# Designing a minibinder for a DUF6879 protein

The target is a DUF6879 domain-containing protein from Pseudonocardiaceae.

Target sequence: MIRATTAEGKRFERVRVVNVPPSDYTRFGLWSSRWTVGAGEDIRYLARNRAVEQGLPSHDYWLFDSRKLVLMHFDDADDRLVEIEVIENDPEQIILHNYWRDAARHHALRREDFAAEHSIRGV

Starting binder: GRTRIPEDELLKMAKELMEKYKGFPNPYALFEAVAAEEDEEDREENAILAMILQQRAFNKAFKKFKREEYGYPVPVPSSYGRGKIINVEL

Folding the sequences together gives this model.
């Protein structure tokens, strides 16, 4: 459970960059996150046009302990993950992705605030 | 320092992880068990594997929801699940 991990000083923070108006998929995610947020999941939402305006990347990635970068490479034709790319010793990329993580989280909104800002009902 | 791991190898590793922790009812419960691993590198790898499994479970639930609503399978466009920035501190 995410809450037990957080209680041990560990963190799992997610920013979802999504289109507005939201797809049914995004609406389902907003709706279902009601329960996972109640269980302690730290998830925030950011409109894609806002992310583009702020110069945030278009690719998906993980950052571990601010030092290990994992890039997610997907096939453009479907939702299939092709590979991950683990990057440990590239200071410029690590610094850049740390900045992007902080910027994304700064601009991202909790589910309730995101829905209110974008007039998304029923989530 | 750059390593690439293809999806088929990741899925093989995920199956091995599920076998090691059999008795867990779903990928979400698995993430908590993985976070307790002693080896830091194993924890990082296993966190990624657990999230891949969680994503697949989420997509399955969404497809089930839409199938029940429409009465036939609804594809999930590749762009729908994109746009994730994930920060982990282990």
């Amino acid at each position: 459970m995410i809450r037990a991990t957080t209680a041990e000083g560990k963190r799992f923070e997610r920013v979802r960059v999504v289109n507005v108006p939201p797809s049914d998929y995004t609406r389902f995610g907003l709706w279902s996150s009601r329960w996972t947020v109640g269980a302690g999941e730290d998830i925030r939402y950011l409109a894609r046009n806002r992310a583009v305006e702020q110069g945030l990347p278009s690719h998906d990635y993980w950052l571990f302990d601010s030092r290990k970068l994992v890039l997610m490479h997907f096939d453009d034709a479907d939702d299939r993950l092709v590979e991950i790319e683990v990057i440990e010793n590239d200071p410029e990329q690590i610094i850049l992705h740390n900045y992007w993580r902080d910027a994304a989280r700064h601009h991202a909104l909790r589910r309730e605030d995101f829905a209110a800002e974008h007039s998304i009902r029923g989530v | 320092g750059r390593t690439r791991i293809p999806e088929d190898e990741l899925l093989k590793m995920a199956k091995e992880l599920m076998e090691k922790y059999k008795g867990f009812p779903n990928p979400y419960a698995l993430f908590e068990a993985v976070a307790a691993e002693e080896d830091e590198e194993d924890r990082e790898e296993n966190a990624i594997l657990a999230m891949i499994l969680q994503q697949r479970a989420f997509n399955k639930a969404f497809k089930k929801f839409k199938r029940e609503e429409y009465g036939y399978p609804v594809p999930v466009p590749s762009s729908y699940g994109r746009g994730k920035i994930i920060n982990v501190e282990l």

All structures and binding effects described here are computed by structure prediction, not measured in a laboratory.

## Near the target's Phe28 and Asp79

Trial 1 introduces Y28G and F65Y into the starting binder, our first reference, and produces no net change in predicted binding. Binder Tyr28, in the second helix, only grazes target Met1, so glycine has little contact to give up. In the third helix, Tyr65 rests against target Phe28 just as Phe65 does. The reference stays as it is.

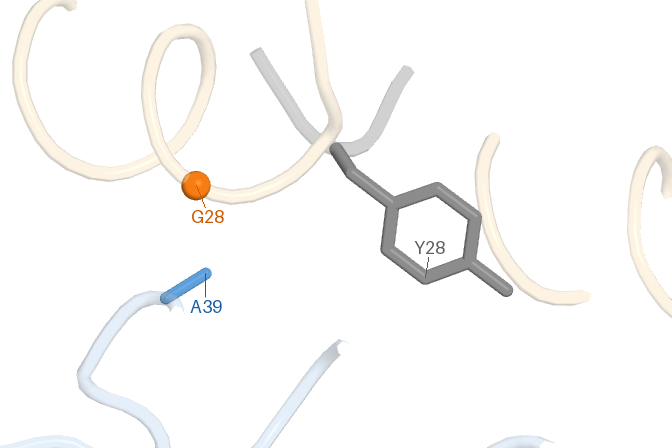
Y28G near target Ala39, with the old binder laid onto the new pose, the old side chain in gray, the new residue in orange and the target in blue. Each close-up shows one of several predicted models, with close polar atoms joined by dashes; the text follows the consensus of the predictions, so the two can differ.

The variant in trial 2, A61L with S78N, should bind about as well as the reference. Leucine at binder helix position 61 makes less contact with target Phe28 than alanine does, despite its size. In the binder's long loop, Ser78 lies against target Asp79, whereas Asn78 hydrogen-bonds to the backbone of target Asp78 and touches Arg80. Contacts are exchanged without evident profit, and neither mutation is kept.

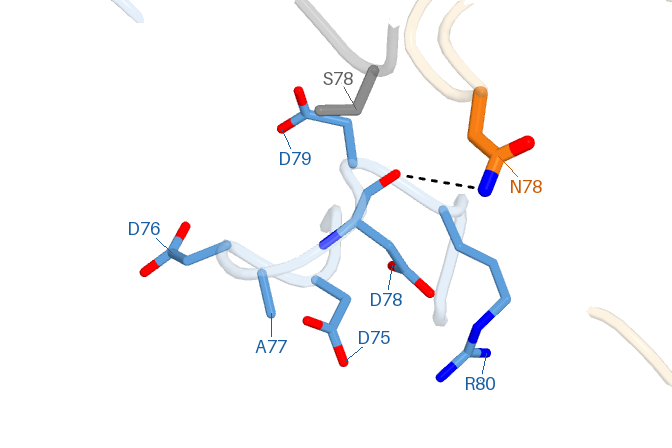
S78N beside the target loop from Asp75 to Arg80.

## The target's sheet and neighboring helix

In trial 3, introducing M51L and K84E is predicted to raise binding. Leu51, in the binder's third helix, keeps methionine's hydrophobic contacts with target Phe12 and Trp62 but lets go of Arg14. In the binder's loop, Lys84 holds a positive charge next to target Arg16. Glu84 replaces that repulsion with salt bridges to Arg14 and Arg16 and preserves the backbone hydrogen bonds, although it sits near the target's negative Asp60. Charge matching is the likeliest explanation, but the mutations are not tested separately. Both enter the reference.

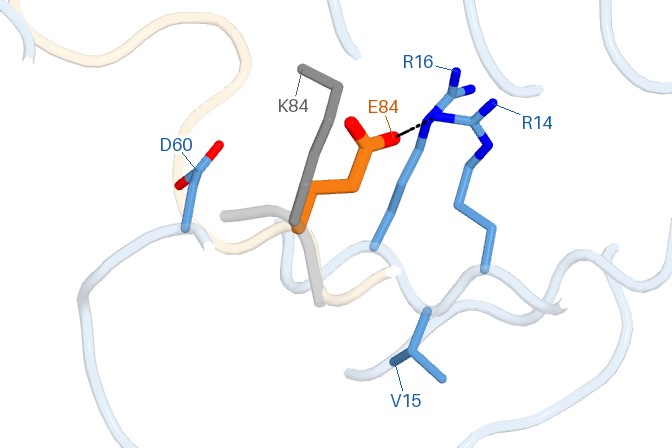
K84E with target Arg14, Val15, Arg16 and Asp60.

Trial 4 pairs F62M with V76T, and the variant is expected to bind less tightly than the reference. Binder Phe62, in the third helix, covers target Asp24, Tyr25 and Phe28. Methionine reaches the aromatic residues but loses Asp24, suggesting that a flexible chain fills this surface less well than a flat ring. Binder loop position 76 has no steady target contact with either residue. The pair is discarded.

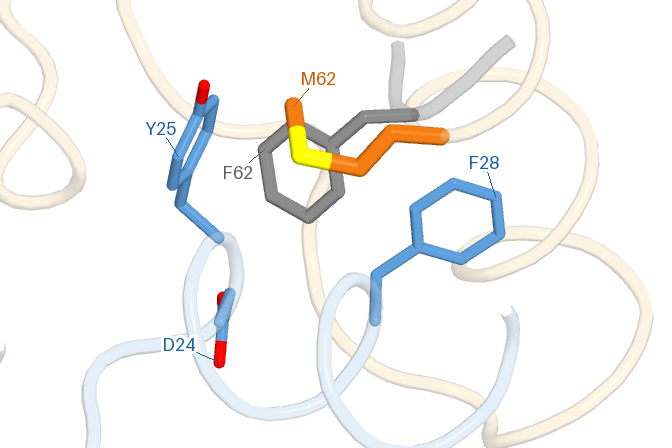
F62M with target Asp24, Tyr25 and Phe28.

For predicted binding, the F58E and Y80R combination of trial 5 is detrimental. Binder Phe58 nestles among target Arg16, Tyr25, Phe28 and Gly29. Glutamate gains a salt bridge to Arg16 and a hydrogen bond to Tyr25, but abandons Phe28 and Gly29. In the binder's loop, Arg80 gives up tyrosine's contact with target Tyr25 and only brushes Asp79. The new polar bonds apparently cannot repay the lost aromatic packing, and the reference stands.

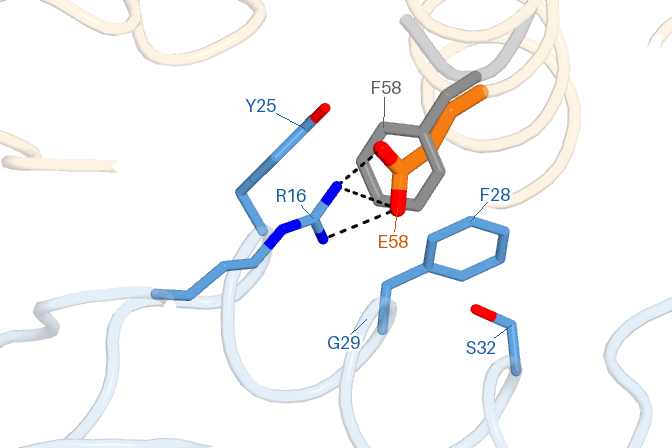
F58E with target Arg16, Tyr25, Phe28, Gly29 and Ser32.

Here is what I48W and F62V do in trial 6: they lower predicted affinity. Binder Ile48, in the third helix, fits against target Trp62, Phe64 and Val70. Tryptophan trades Val70 for Ile84 and Val86, while nearby binder Glu44 loses its salt bridge to target Arg67. Val62, like Met62, fails to reach target Asp24. Either added bulk at 48 or the missing ring at 62 could be responsible, and neither is retained.

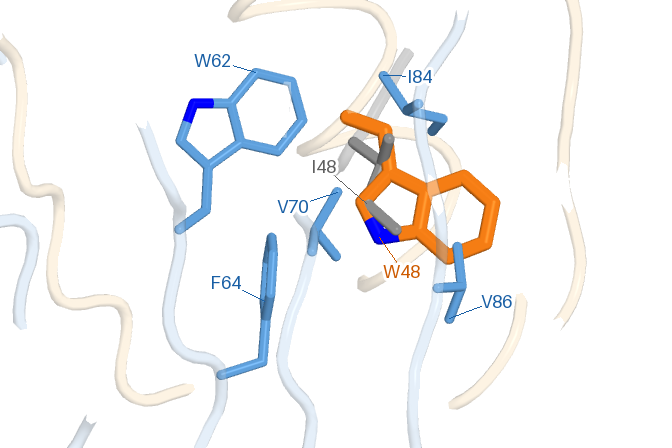
I48W with target Trp62, Phe64, Val70, Ile84 and Val86.

Introduced into the reference in trial 7, F58L and K66H produce a loss in predicted binding. Leu58 is hydrophobic, yet it only skims the target site that phenylalanine fills. Further along the binder helix, His66 loses lysine's salt bridge to target Asp24. Both mutations thin the interface and are dropped. Together with trial 5, this suggests that position 58 benefits from a full aromatic ring.

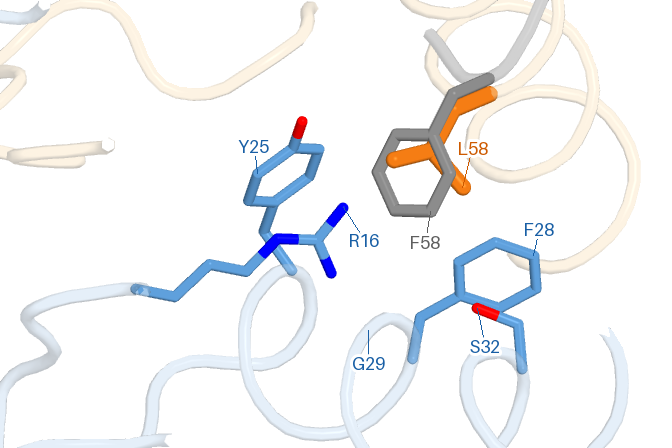
F58L with target Arg16, Tyr25, Phe28, Gly29 and Ser32.

## Near the target's Ile84, Lys10 and Phe28

The L10Q and A61F variant of trial 8 should bind far less tightly than the reference. Leu10, in the binder's first helix, leans on target Ile84, whereas polar glutamine makes only glancing contacts from Leu81 to Ile84. Binder Phe61 still touches target Phe28, as alanine does. Loss of a hydrophobic anchor is a plausible cause, though a bulky ring at 61 may also be hard to accommodate. The reference is unchanged.

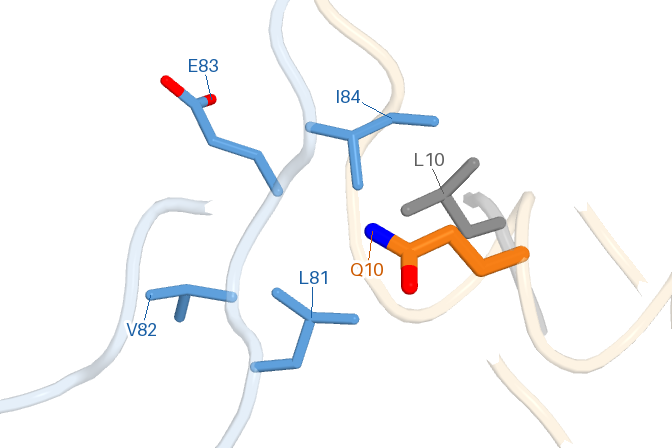
L10Q with target Leu81, Val82, Glu83 and Ile84.

In trial 9, introducing E38V and Y80K is predicted to leave binding intact. Both lie in binder loops. Val38 loses the salt bridge to target Lys10, but also removes a negative charge near target Glu8. Lys80 leaves target Tyr25 and scarcely reaches Arg48. Neither original contact seems essential here, which points toward F58E as the larger problem in trial 5. Nothing is carried forward.

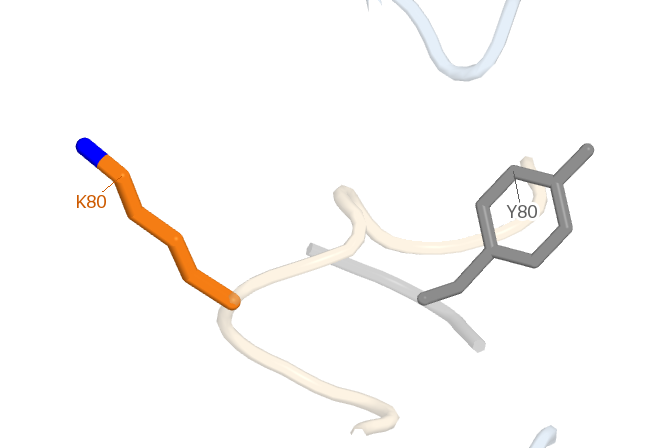
Y80K, with the old binder laid onto the new pose and no target residue close enough to be drawn.

Trial 10 combines E38D and F65L, and the variant is expected to bind about as tightly as the reference. The shorter binder Asp38 still pairs with target Lys10, and binder Leu65 still meets target Phe28. Position 65 thus appears to accept an aliphatic side chain as well as a ring. With no gain, the reference stays.

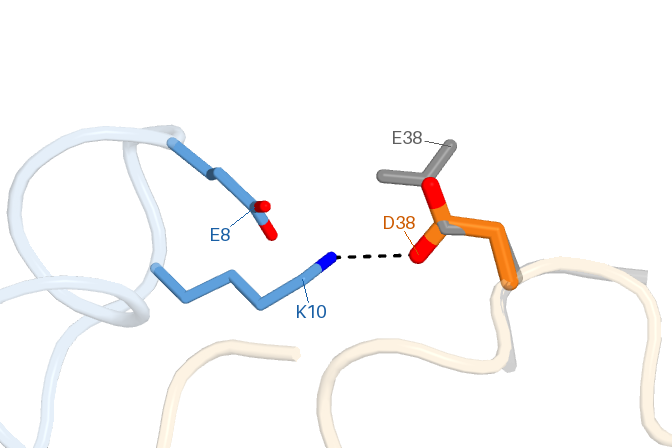
E38D with target Glu8 and Lys10.

For predicted binding, A47G with A61V in trial 11 is detrimental. Binder position 47 remains in faint contact with target Phe64, and position 61 remains against target Phe28, so these contacts do not explain the loss. Both sit in the third helix, and glycine and valine each favor helices less than alanine does, which may matter. Both alanines are kept.

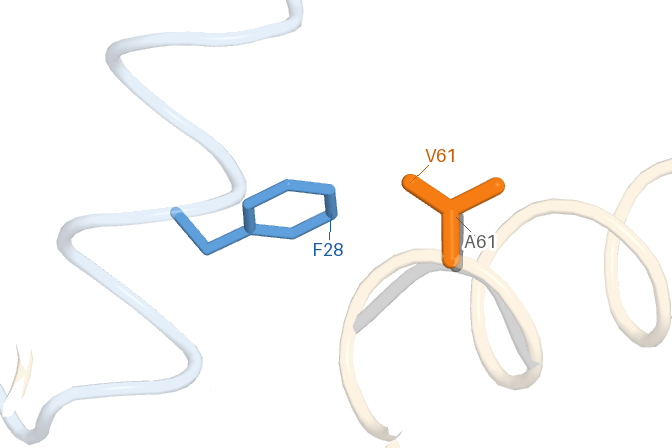
A61V with target Phe28.

## The target's Asp24 and Phe64 patches

Here is what F62Y and L90F do in trial 12: they raise predicted affinity. Binder Tyr62 preserves the ring's contacts with target Asp24, Tyr25 and Phe28. At the binder's C-terminus, Leu90 offers just a backbone hydrogen bond to target Asp65. Phe90 keeps it and adds packing against Phe64 and Asp65. Binder Ser78 also settles against target Phe74 and Asp79. The extra buried surface may explain the gain, though neither mutation can be credited alone. This variant becomes the reference.

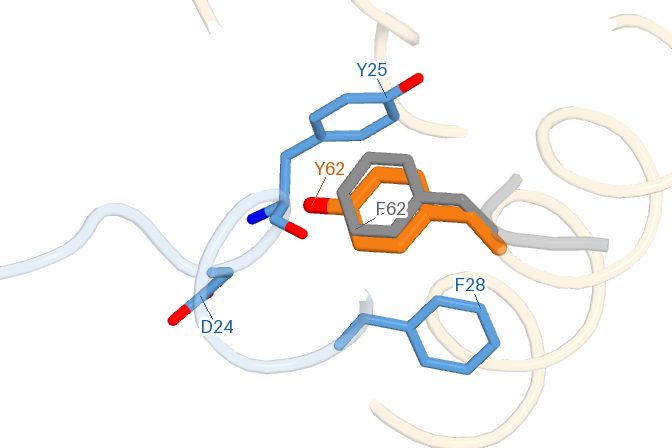
F62Y with target Asp24, Tyr25 and Phe28.

Introduced into this reference in trial 13, Y28N and Y62F produce a loss in predicted binding. Binder Tyr28 now lies against target Thr36, and asparagine gives up that contact. Phe62 touches the same target residues as Tyr62. The lost packing at 28 or the missing hydroxyl at 62 could each contribute, so this reversal does not isolate the value of Tyr62. Both tyrosines stay.

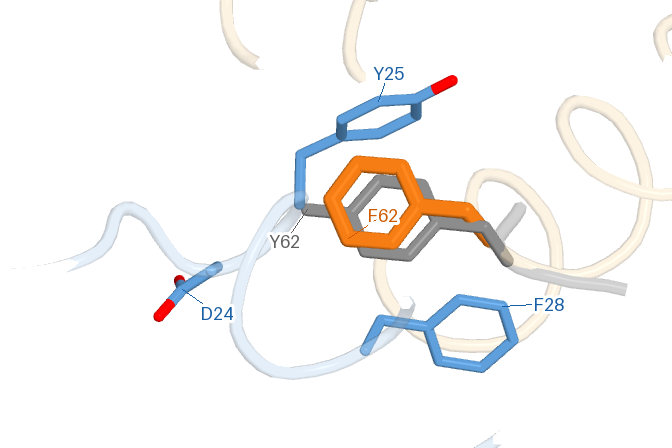
Y62F with target Asp24, Tyr25 and Phe28.

The T3V and F90Y variant of trial 14 should bind less tightly than the reference. Val3, in the binder's first strand, keeps the backbone hydrogen bond to target Val86. Binder Tyr90 holds on to target Asp65 but loses Phe64, perhaps because its hydroxyl suits that hydrophobic surface poorly. An effect of Val3 cannot be excluded, and both are set aside.

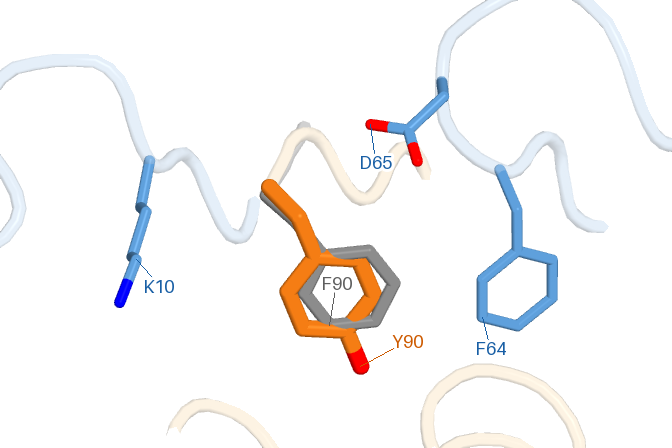
F90Y with target Lys10, Phe64 and Asp65.

## The binder's loops and strands

In trial 15, introducing Q55R and S78D is predicted to leave binding intact. In the binder's third helix, Gln55 hydrogen-bonds to target Tyr25, while Arg55 instead forms a salt bridge with Asp60 and touches Phe74. Binder Asp78 loses serine's contacts with target Phe74 and Asp79, as might be expected of an acid beside an acidic loop. Gain and loss may cancel, and the reference remains.

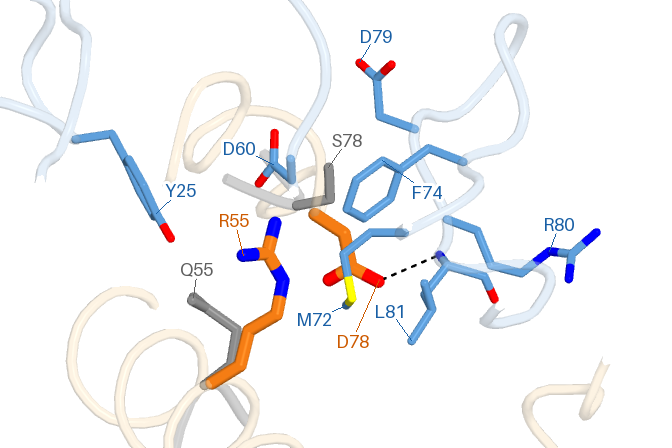
S78D and Q55R with target residues including Tyr25, Asp60, Phe74 and Asp79.

Trial 16 pairs P6V with E38R, and the variant is expected to bind far less tightly than the reference. Binder Pro6 only brushes target Val82 and Glu83, and valine makes no steady contact, but neighboring binder Gly1, Arg2 and Arg4 all lose interactions. Proline may help hold this strand in shape. Binder Arg38 loses the salt bridge to target Lys10. Since trial 9 tolerates that loss, a disturbed strand or repulsion from Lys10 is a likelier cause. Neither mutation is kept.

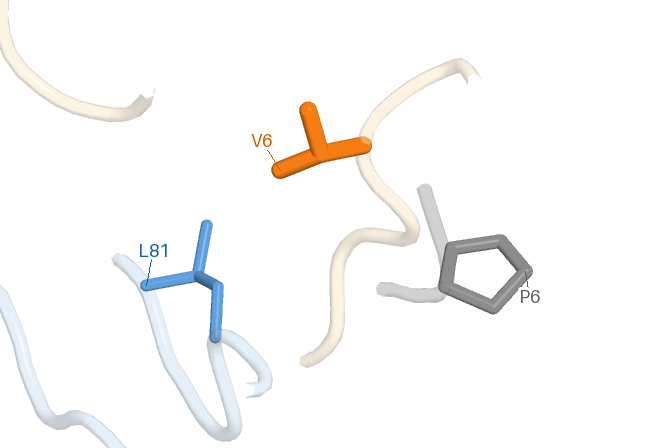
P6V near target Leu81, with the old binder laid onto the new pose.

For predicted binding, I5M with E84L in trial 17 is detrimental. Binder Met5 preserves isoleucine's backbone hydrogen bond and packing with target Ile84. Binder Leu84 still lies against target Arg14 and Arg16 but cannot form salt bridges with them. This supports the inference from trial 3 that negative charge matters here, although Met5 may share the cost. The reference is retained.

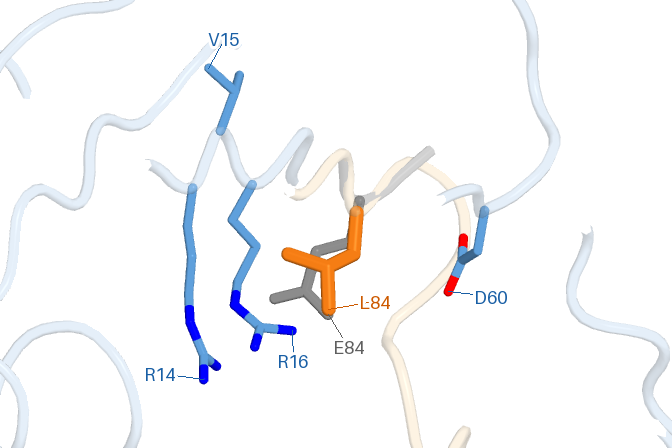
E84L with target Arg14, Val15, Arg16 and Asp60.

Here is what T3V and I5E do in trial 18: they sharply lower predicted affinity. The binder's first strand keeps its backbone hydrogen bonds to target Val86 and Ile84, and Glu5 still touches Ile84. The chemistry differs, however, because a charged group now lies against a hydrophobic side chain, where shedding water is costly. T3V also appears in the milder loss of trial 14, making I5E the stronger suspect. Both are rejected.

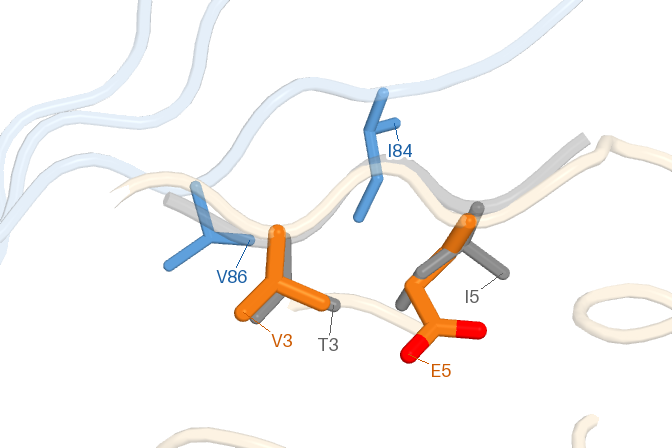
I5E and T3V with target Ile84 and Val86.

Introduced into the reference in trial 19, N59H and V88L produce a loss in predicted binding. His59, in the binder's third helix, keeps the hydrogen bond to target Tyr25 and adds packing. Leu88, in the binder's second strand, retains valine's contacts with target Phe12 and Phe64 and its backbone bonds to Leu63 and Asp65. These contacts do not account for the loss, though valine's greater preference for strands may contribute. Neither is adopted.

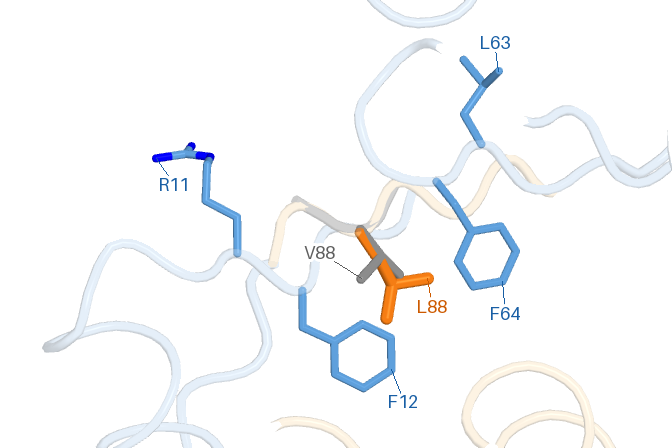
V88L with target Arg11, Phe12, Leu63 and Phe64.

## The interface as a whole

The best design is the trial 12 variant, carrying M51L, F62Y, K84E and L90F. It is predicted to bind far better than the starting binder, with a confidently modelled interface.

Final binder: GRTRIPEDELLKMAKELMEKYKGFPNPYALFEAVAAEEDEEDREENAILALILQQRAFNKAYKKFKREEYGYPVPVPSSYGRGEIINVEF

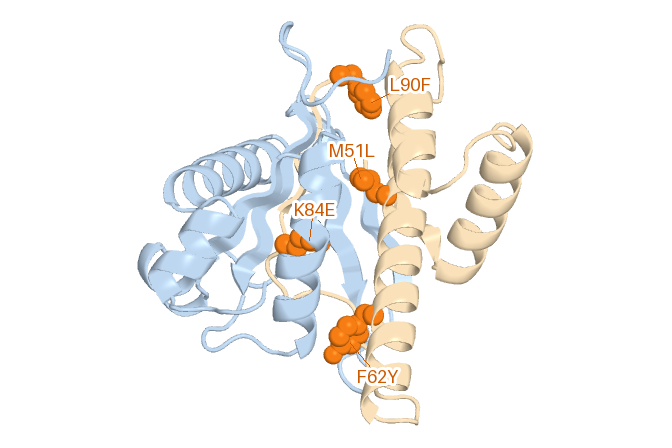
The final complex, with the target in pale blue, the binder in pale orange and side chains that differ from the start as orange spheres.

The predictions favor a binder that pairs strands with the target at both of its own ends. Binder residues 1 to 7 run along target Val82 to Glu88, with Arg2 and Arg4 meeting acidic side chains. Binder residues 84 to 90 bond to the backbone of target Arg11 to Val15 and Tyr61 to Asp65.

Hydrophobic side chains complete this framework: binder Ile5 and Leu10 against target Ile84, and Ile48, Leu51, Ile86, Val88 and Phe90 across target Phe12, Trp62 and Phe64. The target's Tyr25 and Phe28 surface favors aromatic rings at binder positions 58 and 62. Charges do best when matched, with binder Glu84 beside target Arg14 and Arg16, and binder Lys66 beside target Asp24. Binder positions 65 and 78 appear more forgiving.

Because the mutations come in pairs, the cautions are inferences. The predictions argue against polar or charged residues at binder positions 5 and 10, nonaromatic residues at 58 and 62, and giving up the negative charge at 84. They also favor keeping Pro6 and the helical alanines at 47 and 61, and avoiding a positive charge at 38.